The target is a RelE/StbE family mRNA interferase toxin from a Duganella type II toxin-antitoxin system.

Target sequence: MNARWTRRAAQDRKSLFDYIEQRSVEGAISTDEEIRKMATLIADFPHLGHQGRVSGTFEFDITKQIVLVYRLRPRLQVVEFLRVIHTRRDFP

Starting nanobody, numbered sequentially along the chain: QVQLVESGGGLVQAGGSLRLSCTASGYISSIHDMAWYRQAPGKERELVAAINSGGVTLYADSVKGRFTISRDNTKNTVSLQMDSLKPEDTAVYYCNAMVWDLARDRYYMFWGQGTQVTVSS

Backbone model:
């Protein structure tokens, strides 16, 4: 399947990078590389995620603090990434 | 509805081999991925191996080199050849399939009932 990032997911990913970069440039780069790696893996194996909190979505834990939210578009052969959630930042 | 039926579980001594098989039946117009998961008592269910419609495979690090996943798309069957079994491989093994419903532009995950694999020392 082909990976597609929504505008919101791309904004989430950038915001997460900027958040981590304030503490560690190396940490930000490493985390973003892991997100990219897992997105590629999910495009090959969409079942790797678990059923998401929102009906029709799936979630994959990048770390215990970072969750990738996606849905599948079977007719388009697309995995669509909807959100990148940082649980400590995004859950006050 | 899709049904998944596992077979091939059982008791084996360490160093032995087992072959698990899982066949999908029912409405199966498009199966994308098939996989084996396992769950040991007191542990979370974990991926063991997966194979997609293009034949790309993925293995957990703990089973690489010992387990081999394969699928027969004509029979909608996935198999897991398990060699060099260890006591830590003891678990209930679950078959999993992701099936596309093209009419609704959605897909569904289906799980088998599980088959027990017990590896004694």
């Amino acid at each position: 399947m082909n990976a597609r990032w929504t505008r919101r997911a791309a904004q989430d990913r950038k915001s997460l990078f900027d958040y981590i970069e304030q503490r560690s440039v190396e940490g930000a780069i490493s985390t973003d590389e892991e997100i990219r790696k897992m997105a590629t893996l999910i495009a090959d194996f969409p079942h790797l995620g678990h059923q998401g909190r929102v009906s029709g979505t799936f979630e994959f834990d990048i770390t215990k603090q970072i969750v990738l939210v996606y849905r599948l578009r079977p007719r388009l052969q697309v995995v669509e990434f909807l959100r990148v959630i940082h649980t400590r930042r995004d859950f006050p | 509805q899709v049904q998944l039926v596992e077979s091939g579980g059982g008791l084996v001594q360490a160093g032995g081999s087992l072959r698990l098989s899982c066949t999908a039946s029912g409405y199966i117009s498009s199966i994308h991925d098939m996989a084996w998961y396992r769950q040991a008592p007191g542990k979370e269910r974990e991926l063991v191996a997966a194979i997609n419609s293009g034949g790309v495979t993925l293995y957990a690090d703990s089973v690489k080199g010992r387990f081999t996943i394969s699928r027969d798309n004509t029979k909608n069957t996935v198999s897991l050849q398990m060699d060099s079994l260890k006591p830590e491989d003891t678990a209930v093994y679950y078959c999993n399939a992701m099936v596309w419903d093209l009419a609704r532009d959605r897909y569904y995950m289906f799980w088998g009932q599980g088959t027990q694999v017990t590896v004694s020392s």

All structures and binding effects here were predicted by computation, and none was measured.

The first variant, N52K+V56S+D105S+R106V, was predicted to diminish binding relative to the starting design, the initial reference. It had no reliable pose. In the reference, CDR2 residues Asn52 and Val56 rested against target Phe45, while Asn52 and CDR3's Asp105 hydrogen-bonded to the target backbone at Asp44 and Arg75, respectively. Disturbing both areas may have cost too much.

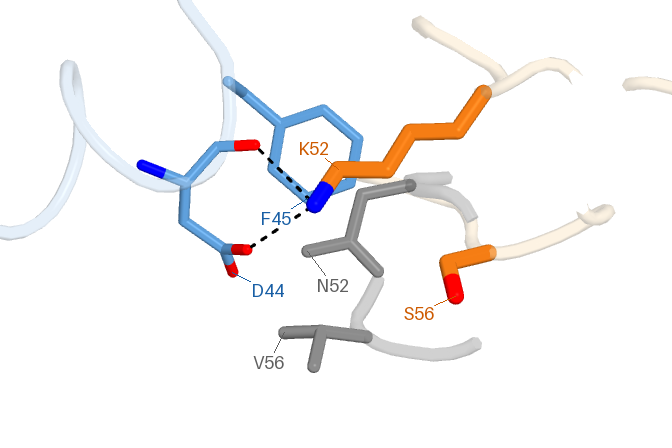
N52K+V56S near target Asp44 and Phe45, with old side chains gray, new ones orange and target residues blue. Dashes in these pictures mark polar contacts in a single prediction; some don't hold up in repeat predictions, and the text doesn't count them.

N52D+L58V, both in CDR2, was predicted to destabilize the complex severely. Its placement was also uncertain. Binder Leu58 had covered target Leu41, Phe45 and Leu48, a hydrophobic patch that valine may be too short to span. Aspartate at 52 would also lack asparagine's donor group and bring negative charge near target Asp44.

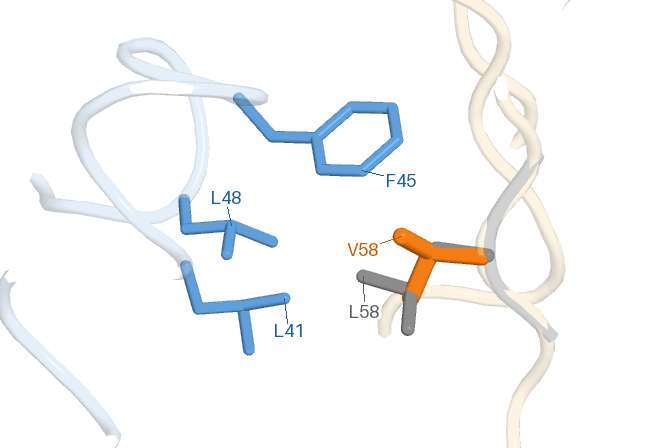
L58V laid onto the reference pose, with target Leu41, Phe45 and Leu48.

For A50M+V56K, the predicted effect was positive. In CDR2, Ala50 had reached only target Phe45, whereas the longer methionine also reached His47 and Leu48. Binder Lys56 traded valine's Phe45 contact for a salt bridge with target Asp44. Fuller packing, charge pairing or both could explain the gain, and this became the reference.

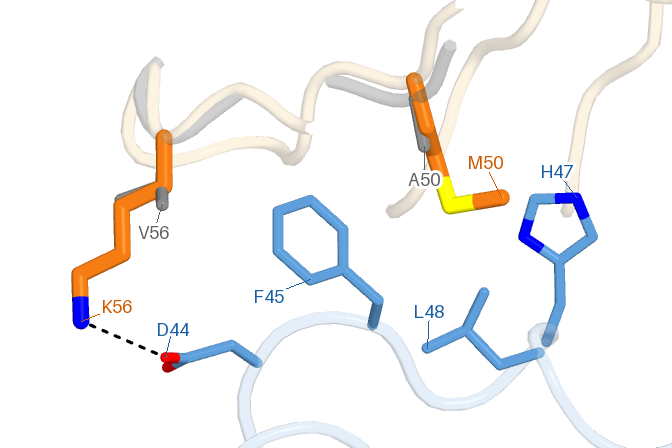
A50M+V56K with target Asp44, Phe45, His47 and Leu48.

L102E, in CDR3, was expected to help and was carried forward too. Both residues hydrogen-bonded to target Arg75 through their own backbone, so the contacts did not explain the gain. A polar side chain may suit this spot better, but no salt bridge appeared.

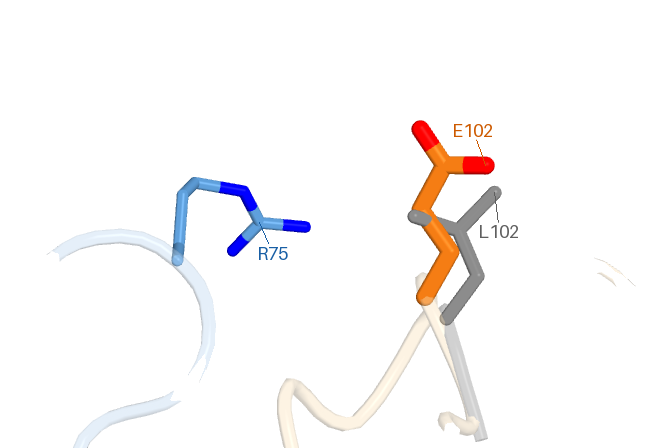
L102E beside target Arg75.

L58W+R106I was predicted to diminish binding sharply. The binder's new tryptophan touched target Leu41 and Phe45 but lost leucine's contact with Leu48, suggesting a poor fit for the bulky ring. CDR3 position 106 only grazed the target either way, though its edit could have contributed.

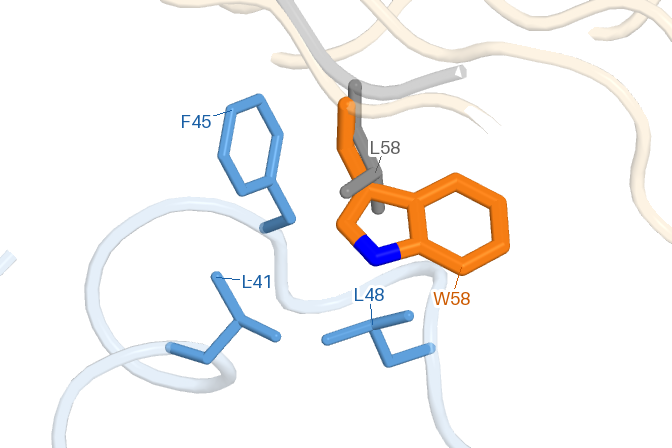
L58W against target Leu41, Phe45 and Leu48.

With the CDR3 pair M98N+E102R, the predicted effect was neutral, and the reference stayed. Binder Asn98 kept methionine's contact with target His47 but lost Pro46, while binder Asp33 gained a hydrogen bond to His47. Arg102 preserved the backbone bond to target Arg75 despite the charge reversal, suggesting that negative charge was not essential there.

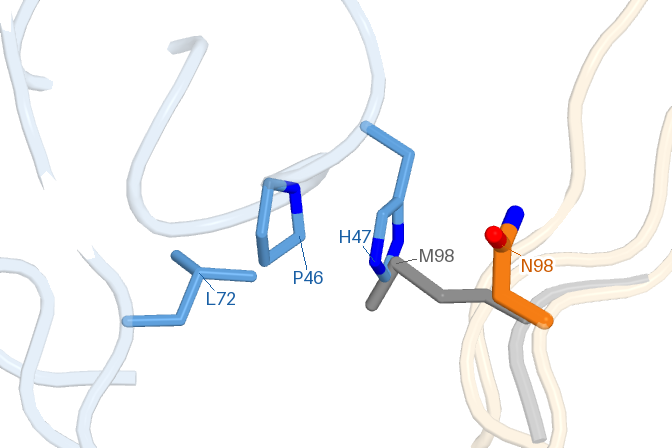
M98N with target Pro46, His47 and Leu72.

H32L+M98N was expected to hurt badly. CDR1's His32 had lain against target Met1 and Pro46, whereas leucine merely brushed Met1. Binder Asn98 gained a hydrogen bond to target His47 but also left Pro46. Withdrawing both residues from that proline may have mattered, as may the loss of binder Asp33's contacts with target Phe45 and the His47 backbone.

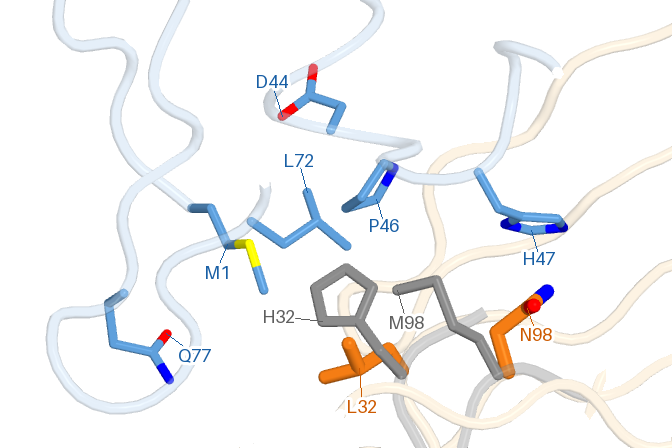
H32L+M98N with target Met1, Pro46, His47 and neighbors.

H32L+M50A+E102L+M109Q was predicted to leave binding about the same and was not kept. This time binder Leu32 met target Pro46 and Pro74. Ala50 gave up target His47 and Leu48, and Leu102 had no lasting contact. In CDR3, Gln109 replaced methionine's packing against target His47 with hydrogen bonds to the backbone of His47 and Gly49, possibly offsetting those losses.

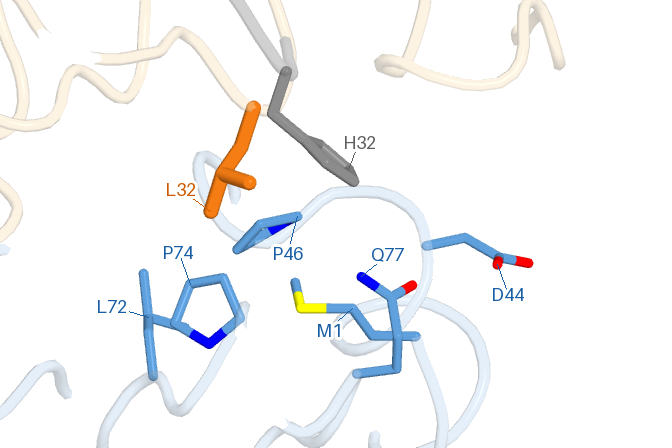
H32L with target Met1, Pro46, Pro74 and neighbors.

W100F+Y107F, in CDR3, was predicted to destabilize the complex. The smaller ring at binder position 100 kept target Pro74 but lost Arg75. Binder Phe107 retained tyrosine's packing but lacked the hydroxyl to bond with target Gln77. Either loss could account for the result.

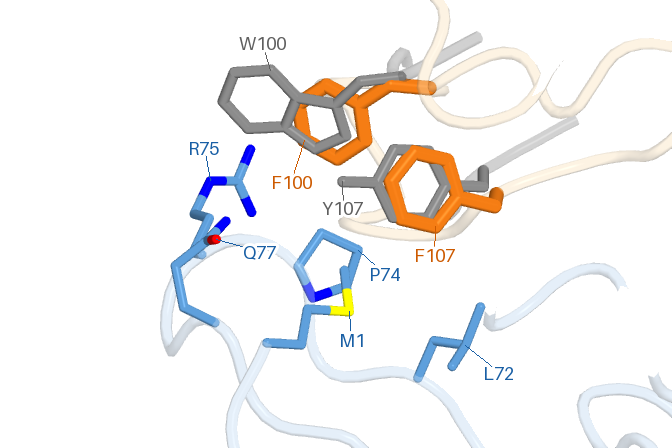
W100F+Y107F with target Met1, Leu72, Pro74, Arg75 and Gln77.

The predicted effect of D33T+K56V+E102L+M109Q was strongly negative. The nanobody shifted, and CDR1 position 33 left target Phe45 and His47 for Glu21. The salt bridge from binder position 56 to target Asp44 vanished as well. The other three replacement residues had all appeared in designs that held the original site, making the loss of binder Asp33 the leading suspect.

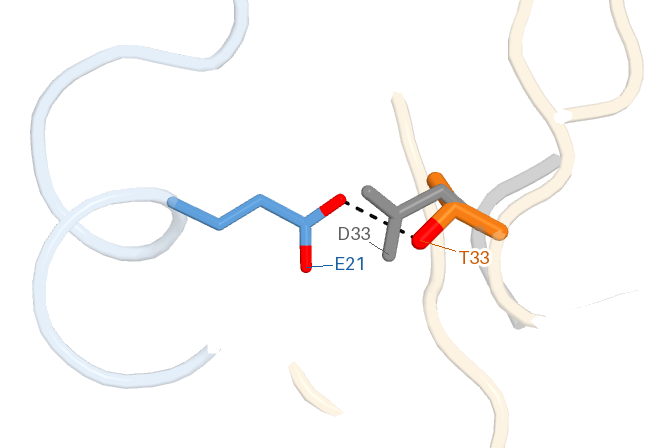
D33T near target Glu21, with the old binder laid onto the new pose.

S30I, in CDR1, was expected to hurt. Neither residue made lasting contact with the target. Binder Tyr107 lost its hydrogen bond to target Gln77, but the contacts did not show how the edit would cause that.

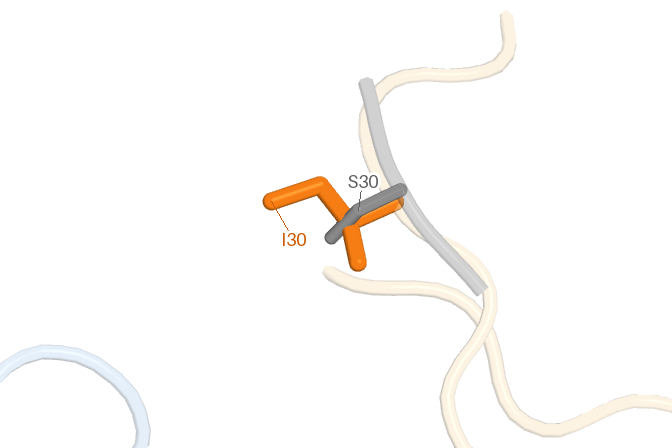
S30I, with no target residue close enough to draw.

H32G+M98N+E102R+M109R was predicted to boost binding and became the reference. Binder Arg109 hydrogen-bonded to the backbone of target His47 and Gly49, a job suited to its long side chain rich in donors. Gly32 gave up histidine's contacts, Asn98 stayed against target His47, and Arg102 kept its backbone bond. Since M98N+E102R alone had been neutral, the gain probably involved M109R, H32G or both.

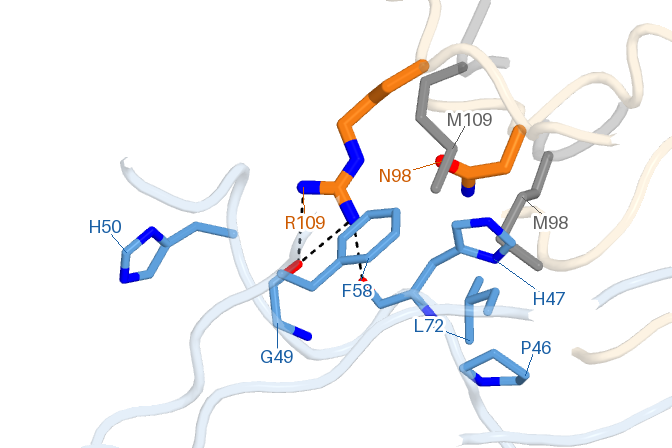
M98N+M109R with target Pro46, His47, Gly49 and neighbors.

D33Y+K56Y+N98Q+R102F was predicted to destabilize the complex greatly. No trustworthy pose emerged. The edits removed the carboxylate of binder Asp33 beside target His47 and the charge of binder Lys56 opposite target Asp44. Large rings may fit these polar sites poorly, although no single edit could be blamed.

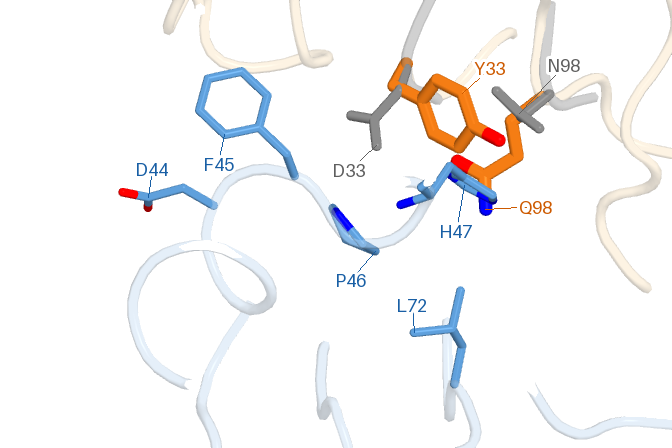
D33Y+N98Q laid onto the reference pose, with target Asp44, Phe45, Pro46, His47 and Leu72.

L58V+R102E+D105S+R106N was expected to hurt considerably. Binder Val58 retained only target Phe45, losing Leu41 and Leu48. In CDR3, Ser105 lost aspartate's salt bridge and backbone hydrogen bond to target Arg75, and Glu102 lost touch with that arginine too. Both the hydrophobic patch and the CDR3 attachment therefore seemed compromised.

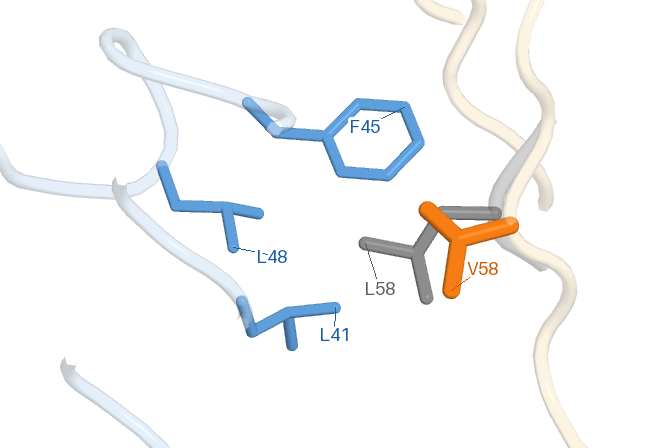
L58V with target Leu41, Phe45 and Leu48.

Y107L alone had a strongly negative predicted effect. Leucine still touched target His47 and Pro74 from CDR3, but binder Asp33 lost its packing and a hydrogen bond with His47. Tyrosine's broad ring may support the arrangement around that histidine in a way a branched side chain cannot.

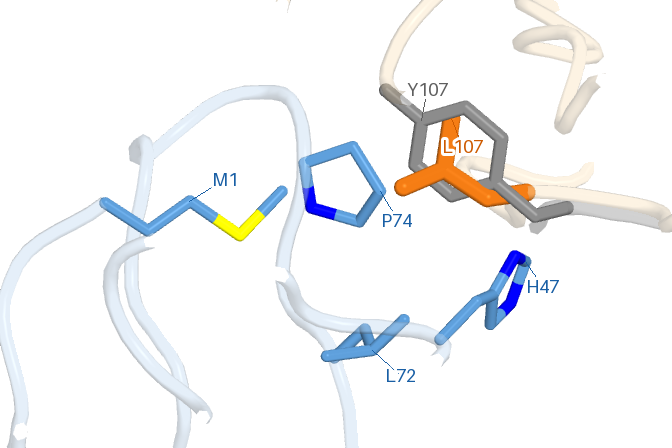
Y107L with target Met1, His47, Leu72 and Pro74.

M50A+R109I was predicted to diminish binding substantially. Binder Ala50 lost target Leu48, and Ile109, with no side-chain donor, could not keep the bonds to the target's His47 and Gly49 backbone. M50A had been tolerated in a variant where Gln109 made those bonds, which suggested, without isolating it, that R109I mattered more.

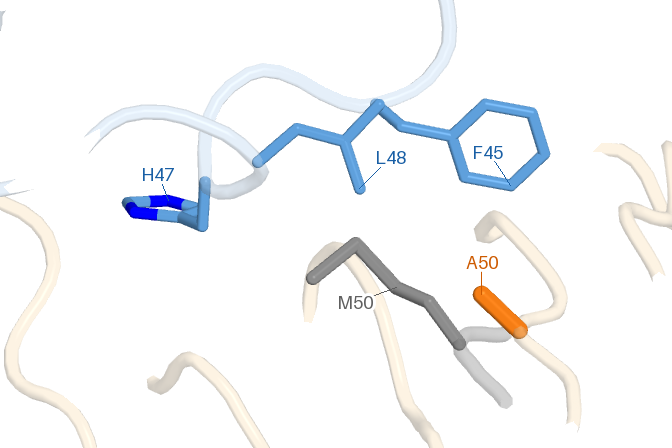
M50A with target Phe45, His47 and Leu48.

For D33I+R102I, the predicted effect was negative and large. The complex could not be modelled with confidence. Isoleucine at binder position 33 could not reproduce aspartate's side-chain hydrogen bonding at target His47. Position 102 had bonded through its backbone and accepted varied residues, so D33I seemed the likelier cause.

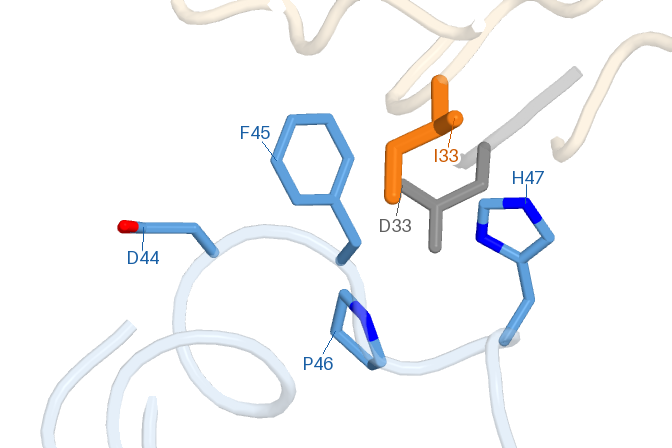
D33I with target Asp44, Phe45, Pro46 and His47.

D33N was predicted to destabilize the complex markedly. Asparagine kept the packing against target Phe45 and His47 and the bond to the His47 backbone, but lost the bond to its side chain. Binder Arg109 also let go of target Gly49. With size nearly unchanged, this pointed to a need for the carboxylate itself.

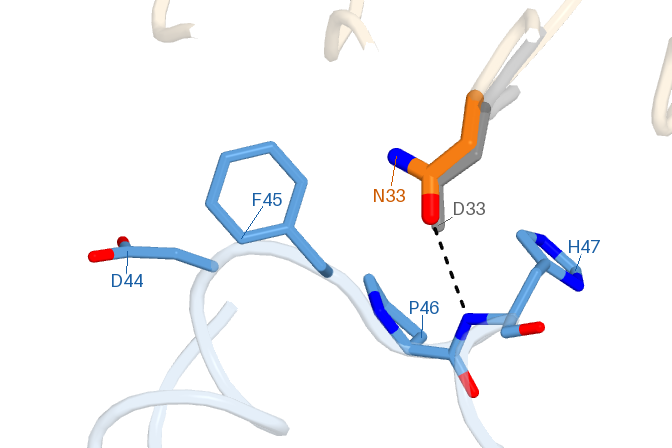
D33N with target Asp44, Phe45, Pro46 and His47.

The best design was thus the standing reference, carrying H32G+A50M+V56K+M98N+L102R+M109R relative to the start. It was predicted to bind far better than the starting nanobody, with a confidently modelled interface.

Its sequence: QVQLVESGGGLVQAGGSLRLSCTASGYISSIGDMAWYRQAPGKERELVAMINSGGKTLYADSVKGRFTISRDNTKNTVSLQMDSLKPEDTAVYYCNANVWDRARDRYYRFWGQGTQVTVSS

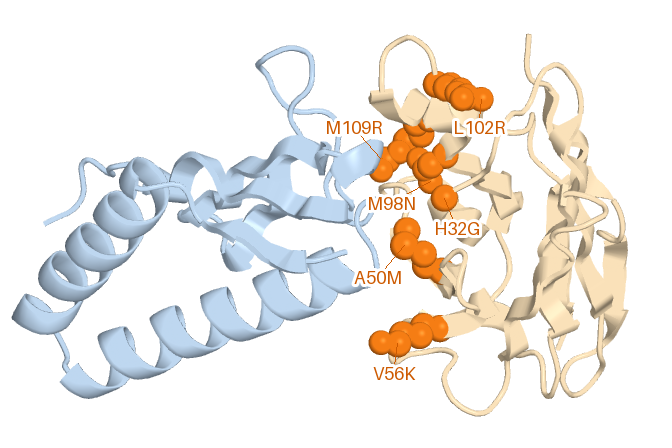
The whole final complex, with the target pale blue, the binder pale orange and side chains that differ from the start as orange spheres.

The predictions favor a binder built around the target's Asp44 to Gly49 stretch. At target His47, they favor aspartate at binder position 33 and tyrosine at 107, the positions best supported by single edits. A long hydrogen-bond donor at 109, such as arginine, suits the target backbone at His47 and Gly49. Binder Met50 and Leu58 suit the hydrophobic patch around target Phe45 and Leu48, while Asn52 and a positively charged Lys56 engage target Asp44. At target Pro74 and Arg75, the predictions favor the binder's large Trp100 ring and acidic Asp105. Binder position 102 appears more permissive, with polar residues preferred.

They argue against replacing binder Asp33, even with asparagine, removing the ring at 107, or putting isoleucine at 30 despite its lack of contacts. On weaker evidence from combined edits, they also disfavor shrinking or enlarging Leu58, charging position 52, trimming Trp100 or Asp105, and giving up the hydrogen-bond donor at 109.